# Designing a minibinder against the quinol monooxygenase YgiN

The surface this binder covers is a mixed one. It takes in helices, a strand near the end of the target chain and the loop leading into that strand, and it offers nonpolar side chains, charged groups and backbone atoms available for hydrogen bonds. The target is the quinol monooxygenase YgiN from Armatimonas, possibly just one domain of it, and the binder is a helical protein of 88 residues.

Target sequence: MVIIEVTSTVHPDKRDAALEAMHVMGVETRKEPGCLHYRFYQDIDDPNTFFVYERWTDGAALDAHMKTPHMDAFRQVVPQAVVGQPIFARYDLEDK

Starting binder: MSEEVRRVLREVLPLWREAIELLREGSGDLERAIRRFRREVNRRVRRMLSPSEQDEVNAFGVLALMDLYGFRPDGAEELLREYEEKVR

Folding the sequences together gives this model.
Amino acid sequence: MVIIEVTSTVHPDKRDAALEAMHVMGVETRKEPGCLHYRFYQDIDDPNTFFVYERWTDGAALDAHMKTPHMDAFRQVVPQAVVGQPIFARYDLEDK
Amino acid sequence: MSEEVRRVLREVLPLWREAIELLREGSGDLERAIRRFRREVNRRVRRMLSPSEQDEVNAFGVLALMDLYGFRPDGAEELLREYEEKVR
Repeated sequence: MVIIEVTSTVHPDKRDAALEAMHVMGVETRKEPGCLHYRFYQDIDDPNTFFVYERWTDGAALDAHMKTPHMDAFRQVVPQAVVGQPIFARYDLEDK
Repeated sequence: MSEEVRRVLREVLPLWREAIELLREGSGDLERAIRRFRREVNRRVRRMLSPSEQDEVNAFGVLALMDLYGFRPDGAEELLREYEEKVR
């Protein structure tokens, strides 16, 4: 199982576009066979800060996700909206 | 792209290439290389760039980190070559 966590803050004036891209990404990603969990969460104390929590069956599932058309669309929008550098974490876990 | 942005990218792209090489090798040093890349991007962006120039460099950094944490050396290499052309 692979877990991905990303915390990012977006520019306030680009937040609506980022939210739409995040919504579409979530809807499409949850249809992927190897996706166990994929959701964006908004910080209750800062409406411009978002957390995405992802669980994948294995590294192959994550690799397939990275090649999808909805990932390509997301990459055209969300990096432009982010303030600074996001905080990434990846955990590769055994099934036991 | 401003000359200031080109200068910053010329300085950090070699660090990105090093991280790609470590990723291809499956090296245990990859996480340290990612932290160095993040630190050197942040340091340069904060020193000398306007807000819009900072956004331009940071957008590259976001794409770069997505490819590294996705363990995609070929995609990361394609992004690197694109930016190397832009900063010649």

All structures here are computer models, and every effect on binding is predicted from them rather than measured.

The binder's third helix supplies most of the starting interface, running from the target's His11, past Pro79 and Phe88, to Arg90. The loop after that helix also makes contact, as does Arg38 on the second helix. Each round mutates the current lead, the best design so far, and is compared with it. Mutations always refer to the binder.

## The third helix along Pro79 and Phe88

What does N58D/A59D do to the starting design? Computed binding goes down sharply, and the model cannot place the binder with confidence. Before the change, the binder's Asn58 lies against the target's Gly84 and hydrogen-bonds to Gln85, while Ala59 rests on the target's Pro79. Aspartate lacks the amide donor of asparagine, and a charge is a poor partner for a proline ring. Either could explain the result, but the pair does not separate them.

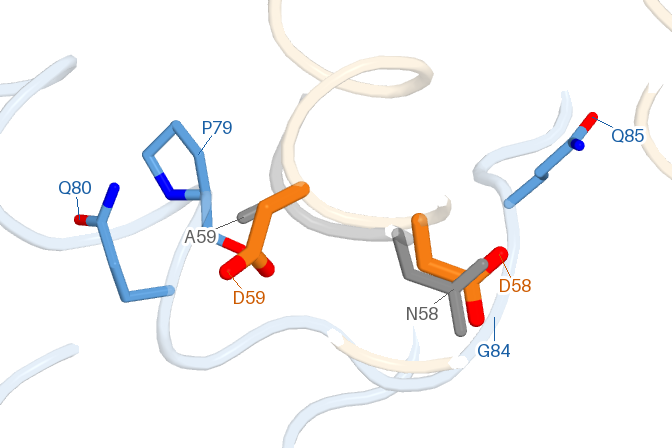
N58D/A59D near the target's Pro79, Gly84 and Gln85, with old side chains in gray, new ones in orange and target residues in blue. In every panel, a dashed line is a polar contact in that particular model; some don't hold up in repeat predictions, and the text doesn't count them.

How does L65I, a swap between isomers, fare? It underperforms in silico. Isoleucine touches the target's Phe88 just as leucine does, but farther up the helix the binder's Asp55 loses its close packing with the target's His11. Isoleucine branches right next to the backbone, which may suit this helical position less well and shift the fit.

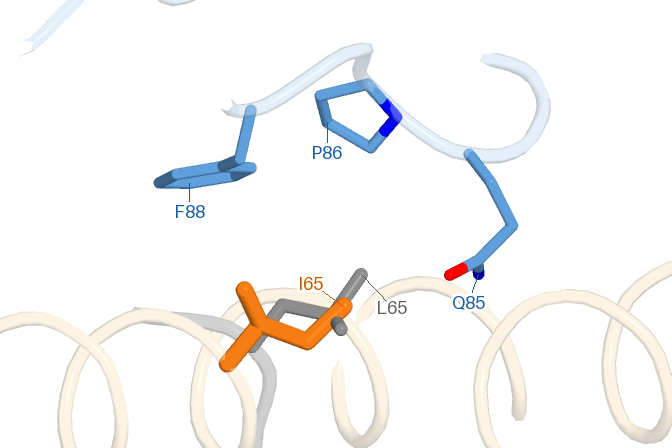
L65I with the target's Gln85, Pro86 and Phe88.

What happens with L63K/L65F? Predicted affinity is far lower, and no reliable bound arrangement emerges. The binder's Leu63 normally lies against the target's Arg75 and Pro79, and Leu65 against Phe88. Lysine would bring a positive charge up to the arginine, and phenylalanine would need more room than leucine. Repulsion and crowding are both plausible causes.

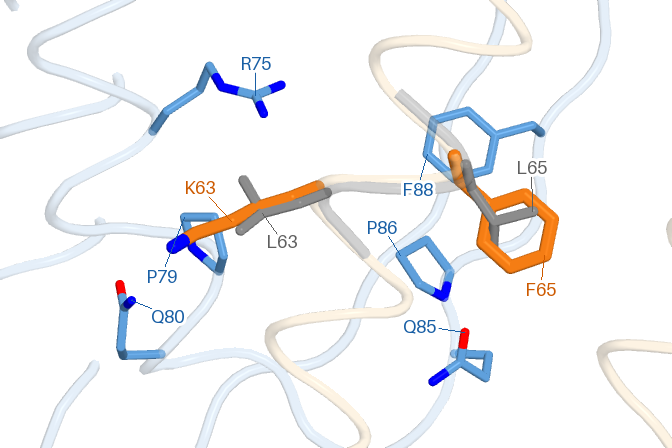
L63K/L65F with the target's Arg75, Pro79 and Phe88.

Where does N58S/L63A leave the design? Computed binding again goes down steeply, with the binder's placement uncertain. Both side chains get shorter: serine may not reach the target's Gln85 as Asn58 does, and alanine offers Arg75 and Pro79 much less nonpolar surface than Leu63. Neither loss is tested alone. The starting design remains the current lead.

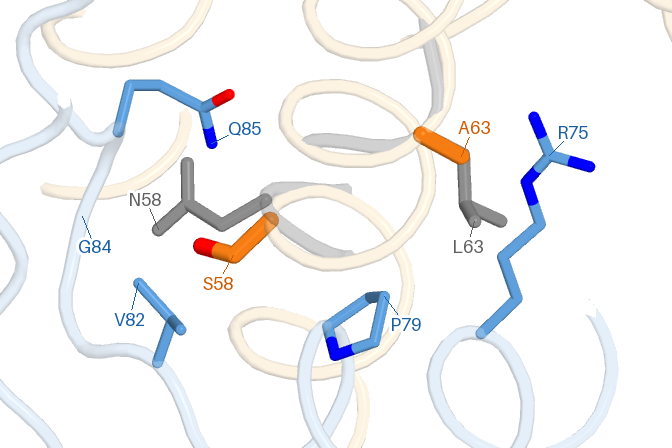
N58S/L63A with the target's Arg75, Pro79, Gly84 and Gln85.

## The rim and the end of the third helix

What is the effect of N42D/E82K, on the second and fourth helices? Predicted affinity rises, and both mutations enter the current lead. Position 42 only grazes the target's Gln85, as asparagine or as aspartate, and position 82 makes no lasting contact in either form. Elsewhere, the binder's Val41 meets Gln85 and Tyr69 meets the target's Ala89, while the binder's Met66 leaves the target's Arg75. The benefit looks indirect, and this round cannot assign it to one mutation.

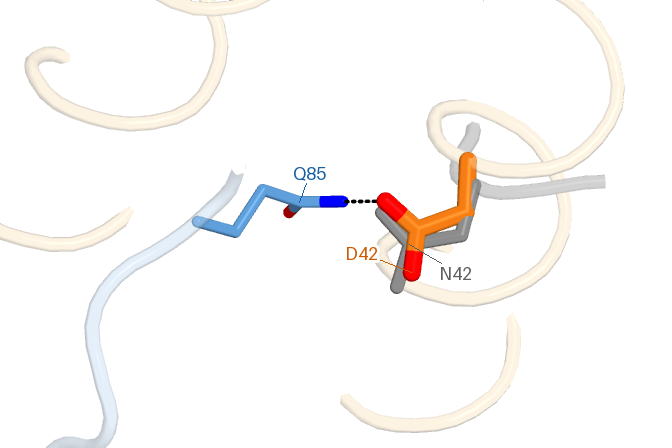
N42D beside the target's Gln85.

What does G70A, the addition of one methyl group, do? Computed binding goes up by a large margin. Glycine, at the end of the third helix, only brushes the target's Leu62, Asp63, Met66 and Arg90. Alanine settles against Leu62 and Met66, and its backbone hydrogen-bonds to Arg90. The binder's own Met66 also comes to touch the target's Met66.

The methyl probably fills a small nonpolar hollow, and alanine also favors a helix more than glycine does. The gain comes even though the binder's Asp67 loses its salt bridge to the target's Arg75 and the binder's Arg72 nears the positive Lys67 of the target. Ala70 joins Asp42 and Lys82 in the current lead.

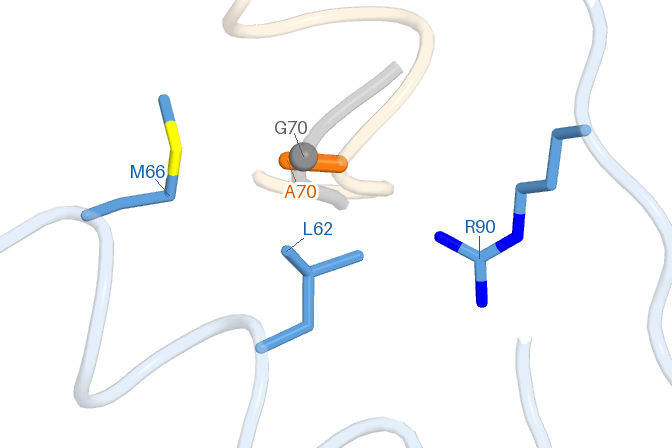
G70A with the target's Leu62, Met66 and Arg90.

## The fourth helix and the middle of the interface

Does E85R, a charge reversal on the fourth helix, matter? It is predicted to be neutral and is not carried forward. Neither glutamate nor arginine stays in touch with the target, which is consistent with a position whose charge the interface hardly feels.

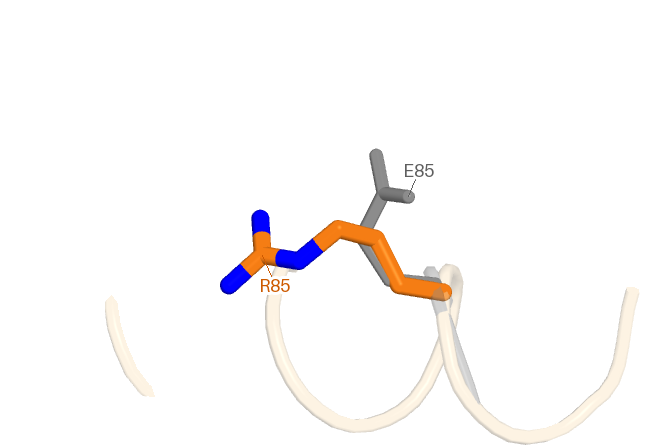
E85R, with no target residue close enough to be drawn.

How does the design respond to V62A? Predicted affinity is about the same. The binder's Val62 sits among the target's Pro79, Val82 and Pro86, and alanine keeps the prolines but lets go of Val82. The binder's Ala59 also parts from Pro79, while its Arg72 shifts away from the target's Asp63 and Arg75 and onto Lys67. Valine's extra reach seems to add little, though the current lead keeps it.

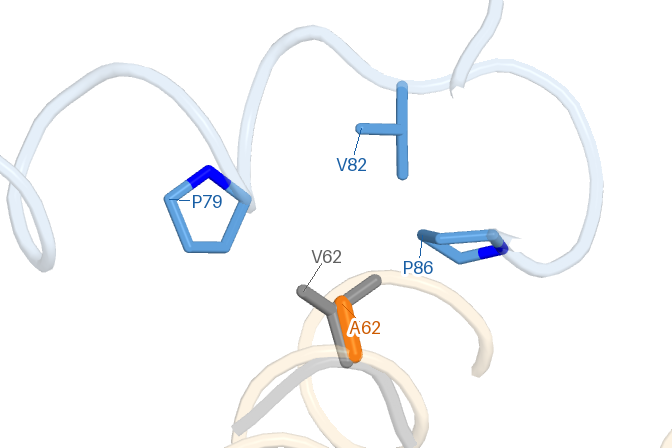
V62A with the target's Pro79, Val82 and Pro86.

What comes of D42E/L65E? The pair is predicted to be deleterious. Glutamate at 42 skims the target's Gln85 as aspartate does, and glutamate at 65 still lies against Phe88. The partners are unchanged, but a carboxylate now covers an aromatic ring in place of leucine, and removing a charge from water is costly. That is a likely cause, although the longer side chain at 42 may contribute.

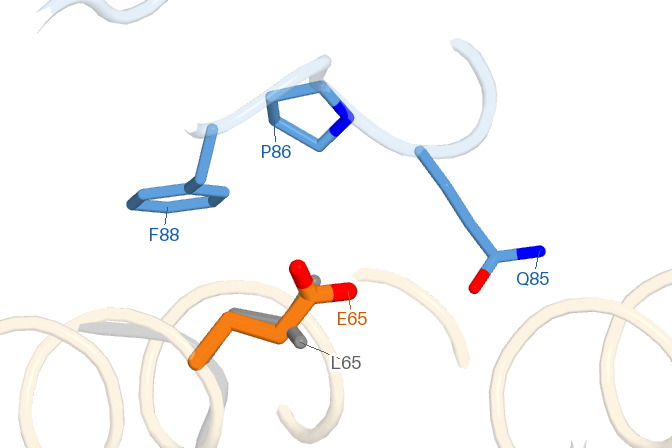
L65E with the target's Gln85, Pro86 and Phe88.

What about V62Y, which brings in an aromatic ring? Computed binding holds roughly level, so valine stays. Tyrosine keeps the contacts with the target's Pro79, Val82 and Pro86 and extends to Phe88. With alanine and tyrosine both tolerated, this site appears forgiving of size, and touching more of the target does not by itself raise predicted affinity.

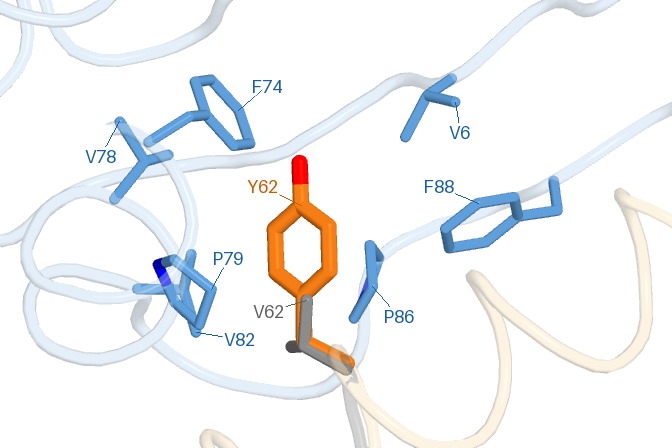
V62Y among the target's Phe74, Pro79, Val82, Pro86 and Phe88.

## The Phe88 and Arg90 strand and its neighboring helix

How does L65I/F71Y compare with the current lead? Predicted affinity is lower. Ile65 still meets the target's Phe88, and Tyr71 lies along Arg90 as phenylalanine does. The binder's Arg38 gains a hydrogen bond to the backbone of the target's Gln85, while Val62 loses touch with the target's Val82. Since L65I alone underperforms in the starting design, it may well be responsible here, and the effect of the tyrosine hydroxyl remains unknown.

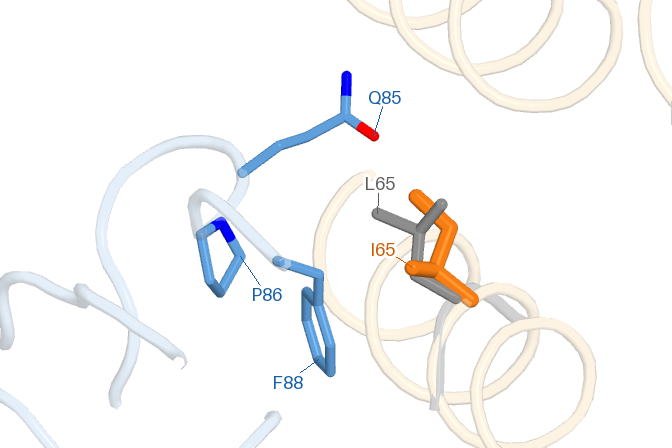
L65I shown against the target's Gln85, Pro86 and Phe88.

What does V62A/F71R change? The combination is predicted to be neutral and is not adopted. Ala62 again keeps the target's Pro79 and Pro86 without Val82. Arg71 takes over phenylalanine's place along the target's Arg90, despite their matching charges. The binder's Tyr69 gains contact with Arg90, while Arg38 and Ala59 lose packing with the target's Gln85 and Pro79, respectively. Because V62A is neutral alone, F71R appears to cost little, perhaps because arginines can stack when water screens their charges.

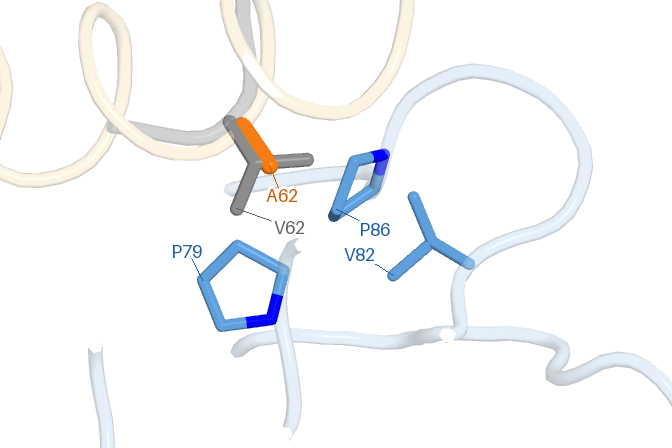
V62A beside the target's Pro79, Val82 and Pro86.

And F71R/R72D, in the loop after the third helix? Predicted affinity falls. Arg71 again lies along the target's Arg90. In the current lead, the binder's Arg72 forms a salt bridge with the target's Asp63 and rests against its Met66, though positive Lys67 and Arg75 are nearby. Aspartate makes no lasting contact at all, and the Met66 side chains of the two proteins separate. As F71R is tolerated in the previous round, the loss of Arg72 is the likelier cause.

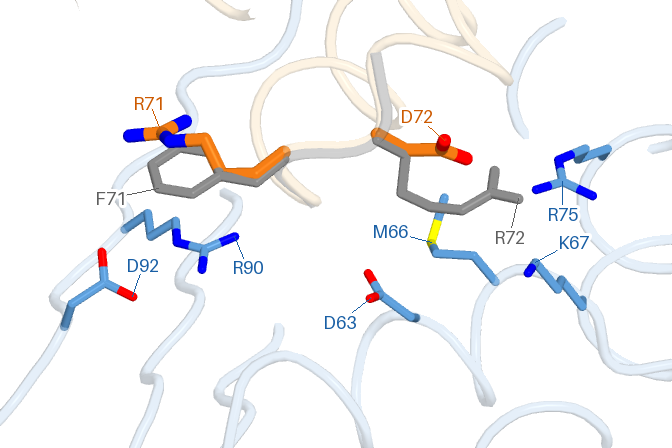
F71R/R72D with the target's Asp63, Met66, Lys67, Arg75 and Arg90.

What does A70L do at the end of the third helix? It is predicted to be strongly deleterious. Leucine keeps the target's Leu62 and Met66 and reaches Ile4, but the backbone hydrogen bond to Arg90 disappears. The binder's Met66, Tyr69 and Arg72 also lose packing with the target's Phe74, Ala89 and Asp63, respectively. The hollow seems to have room for a methyl, while a larger group wedges the helix away.

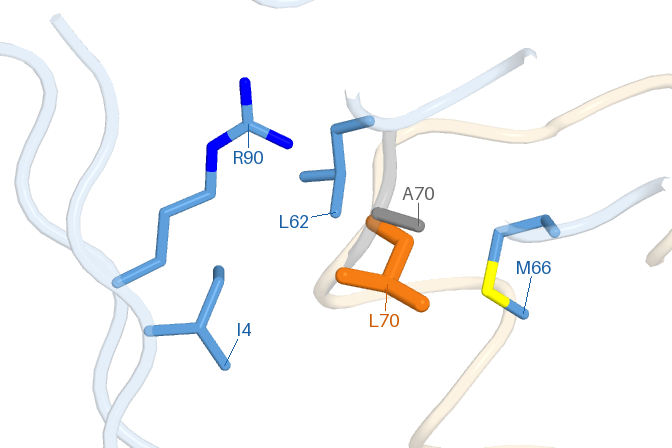
A70L with the target's Ile4, Leu62, Met66 and Arg90.

What is the outcome of D42H/Y69L? It underperforms badly in silico. The binder's Tyr69 spans the target's Phe88 and Ala89 and makes a backbone hydrogen bond to Arg90, whereas leucine retains only Phe88. The binder's Met66 loses Phe88 as well. His42 no longer stays near the target's Gln85, where Arg38 gives up a backbone hydrogen bond and Asn58 gains a hydrogen bond. The broad tyrosine ring probably helps seat the helix on the strand, but the change at 42 may share the blame.

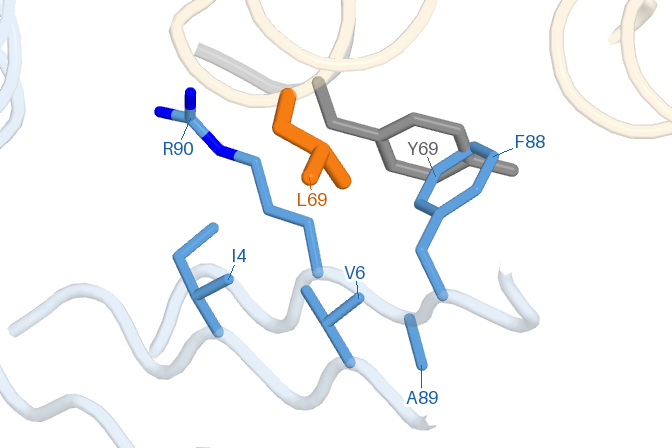
Y69L with the target's Phe88, Ala89 and Arg90.

## Outer positions and the flanks of the third helix

What happens when K82E restores the original glutamate? Computed binding is essentially unchanged, and the current lead keeps lysine. Neither residue holds any contact with the target. This suggests that position 82 has little to do with the gain from N42D/E82K.

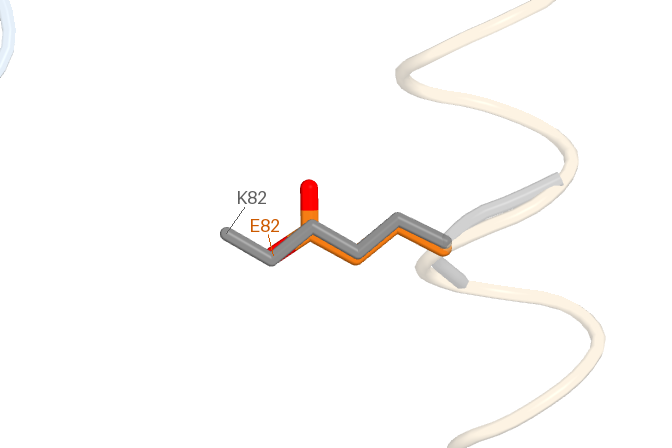
K82E, with no target residue near enough to appear.

And when D42N restores the original asparagine? Computed binding goes down, which points to Asp42 as the useful half of that pair. Either side chain just skims the target's Gln85. With asparagine, the binder's Arg38 loses its backbone hydrogen bond to Gln85, while Asn58 gains hydrogen bonds to it. These contacts do not clearly explain the drop. One possibility is that aspartate's short, charged side chain steadies the arginines around it on the second helix.

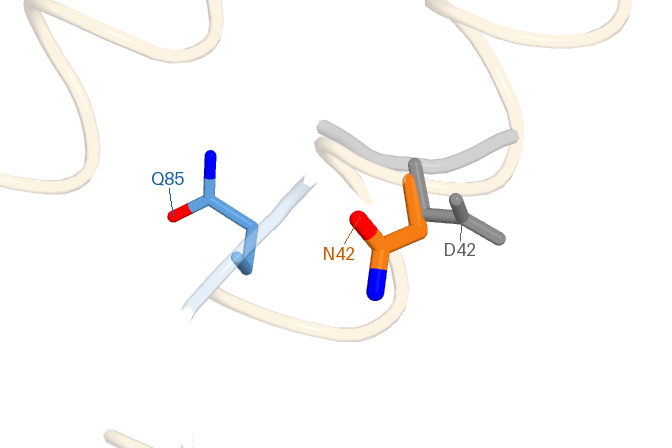
D42N next to the target's Gln85.

How does A59V perform? Predicted affinity is lower. Valine touches the target's Pro79 and Gln80, just as alanine does in the current lead, so the contacts offer no explanation. The helix may pass too close to the target here for a larger side chain, and valine is also a poorer helix former.

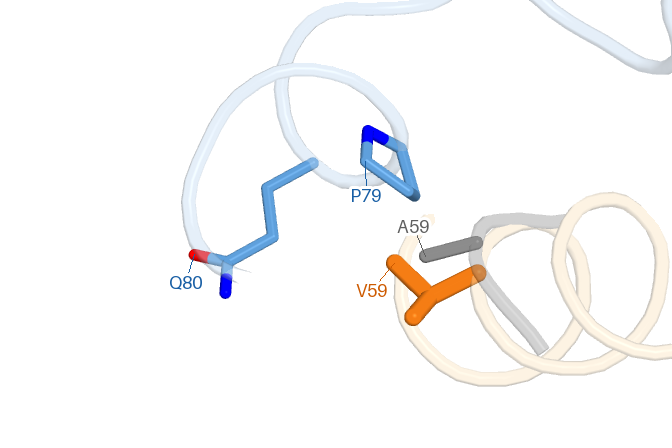
A59V with the target's Pro79 and Gln80.

What follows from V41R/A70I? Predicted affinity falls steeply. Arg41, like valine, only grazes the target's Gln85. Ile70 keeps the backbone hydrogen bond to Arg90 but lies against Ile4 and Phe88 instead of Leu62 and Met66, which the binder's Phe71 now touches. The binder's Asp67 regains its salt bridge with the target's Arg75, yet Arg38 loses its hydrogen bonds to Gln85 and Pro86, and Asp55 its bond to His11. As with A70L, extra bulk at 70 probably displaces the helix, although Arg41 cannot be ruled out.

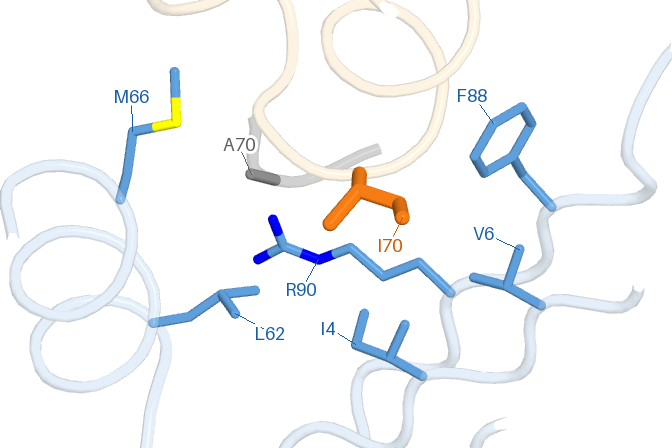
A70I with the target's Ile4, Leu62, Met66, Phe88 and Arg90.

## What this target wants from a binder

The best design overall is N42D/G70A/E82K. It far outperforms the starting design in silico, and its interface is modelled with confidence.

Final binder: MSEEVRRVLREVLPLWREAIELLREGSGDLERAIRRFRREVDRRVRRMLSPSEQDEVNAFGVLALMDLYAFRPDGAEELLRKYEEKVR

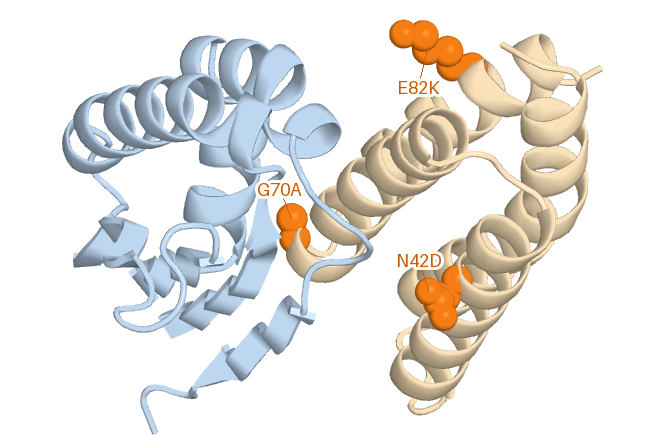
The whole final complex, with the target in pale blue, the binder in pale orange and the side chains that differ from the start as orange spheres.

The predictions favor a helix that lies close against the target's nonpolar surface. The clearest preference is for alanine at binder position 70, against the target's Leu62 and Met66, where glycine seems too small and leucine too large. Alanine is also favored at 59, beside Pro79, and leucine at 65, against Phe88. Tyr69, Leu63 and Asn58 look worth keeping, though each is changed only as part of a pair.

Toward the edges, the predictions favor aspartate at 42 and, less directly, an arginine at 72 that can reach the target's Asp63. The binder's Met66 sits among the target's Met66, Met71, Phe74 and Phe88, while Arg38 and Asp55 supply hydrogen bonds. These appear to carry part of the interface, but are never mutated. Position 62 accepts small or large uncharged side chains, 71 appears to accept arginine as well as phenylalanine, and 82 and 85 tolerate either charge.

The changes that the predictions disfavor are extra bulk where the helix runs closest to the target, branching next to the backbone at 59 or 65, and probably any new charge against the target's Pro79 or Phe88.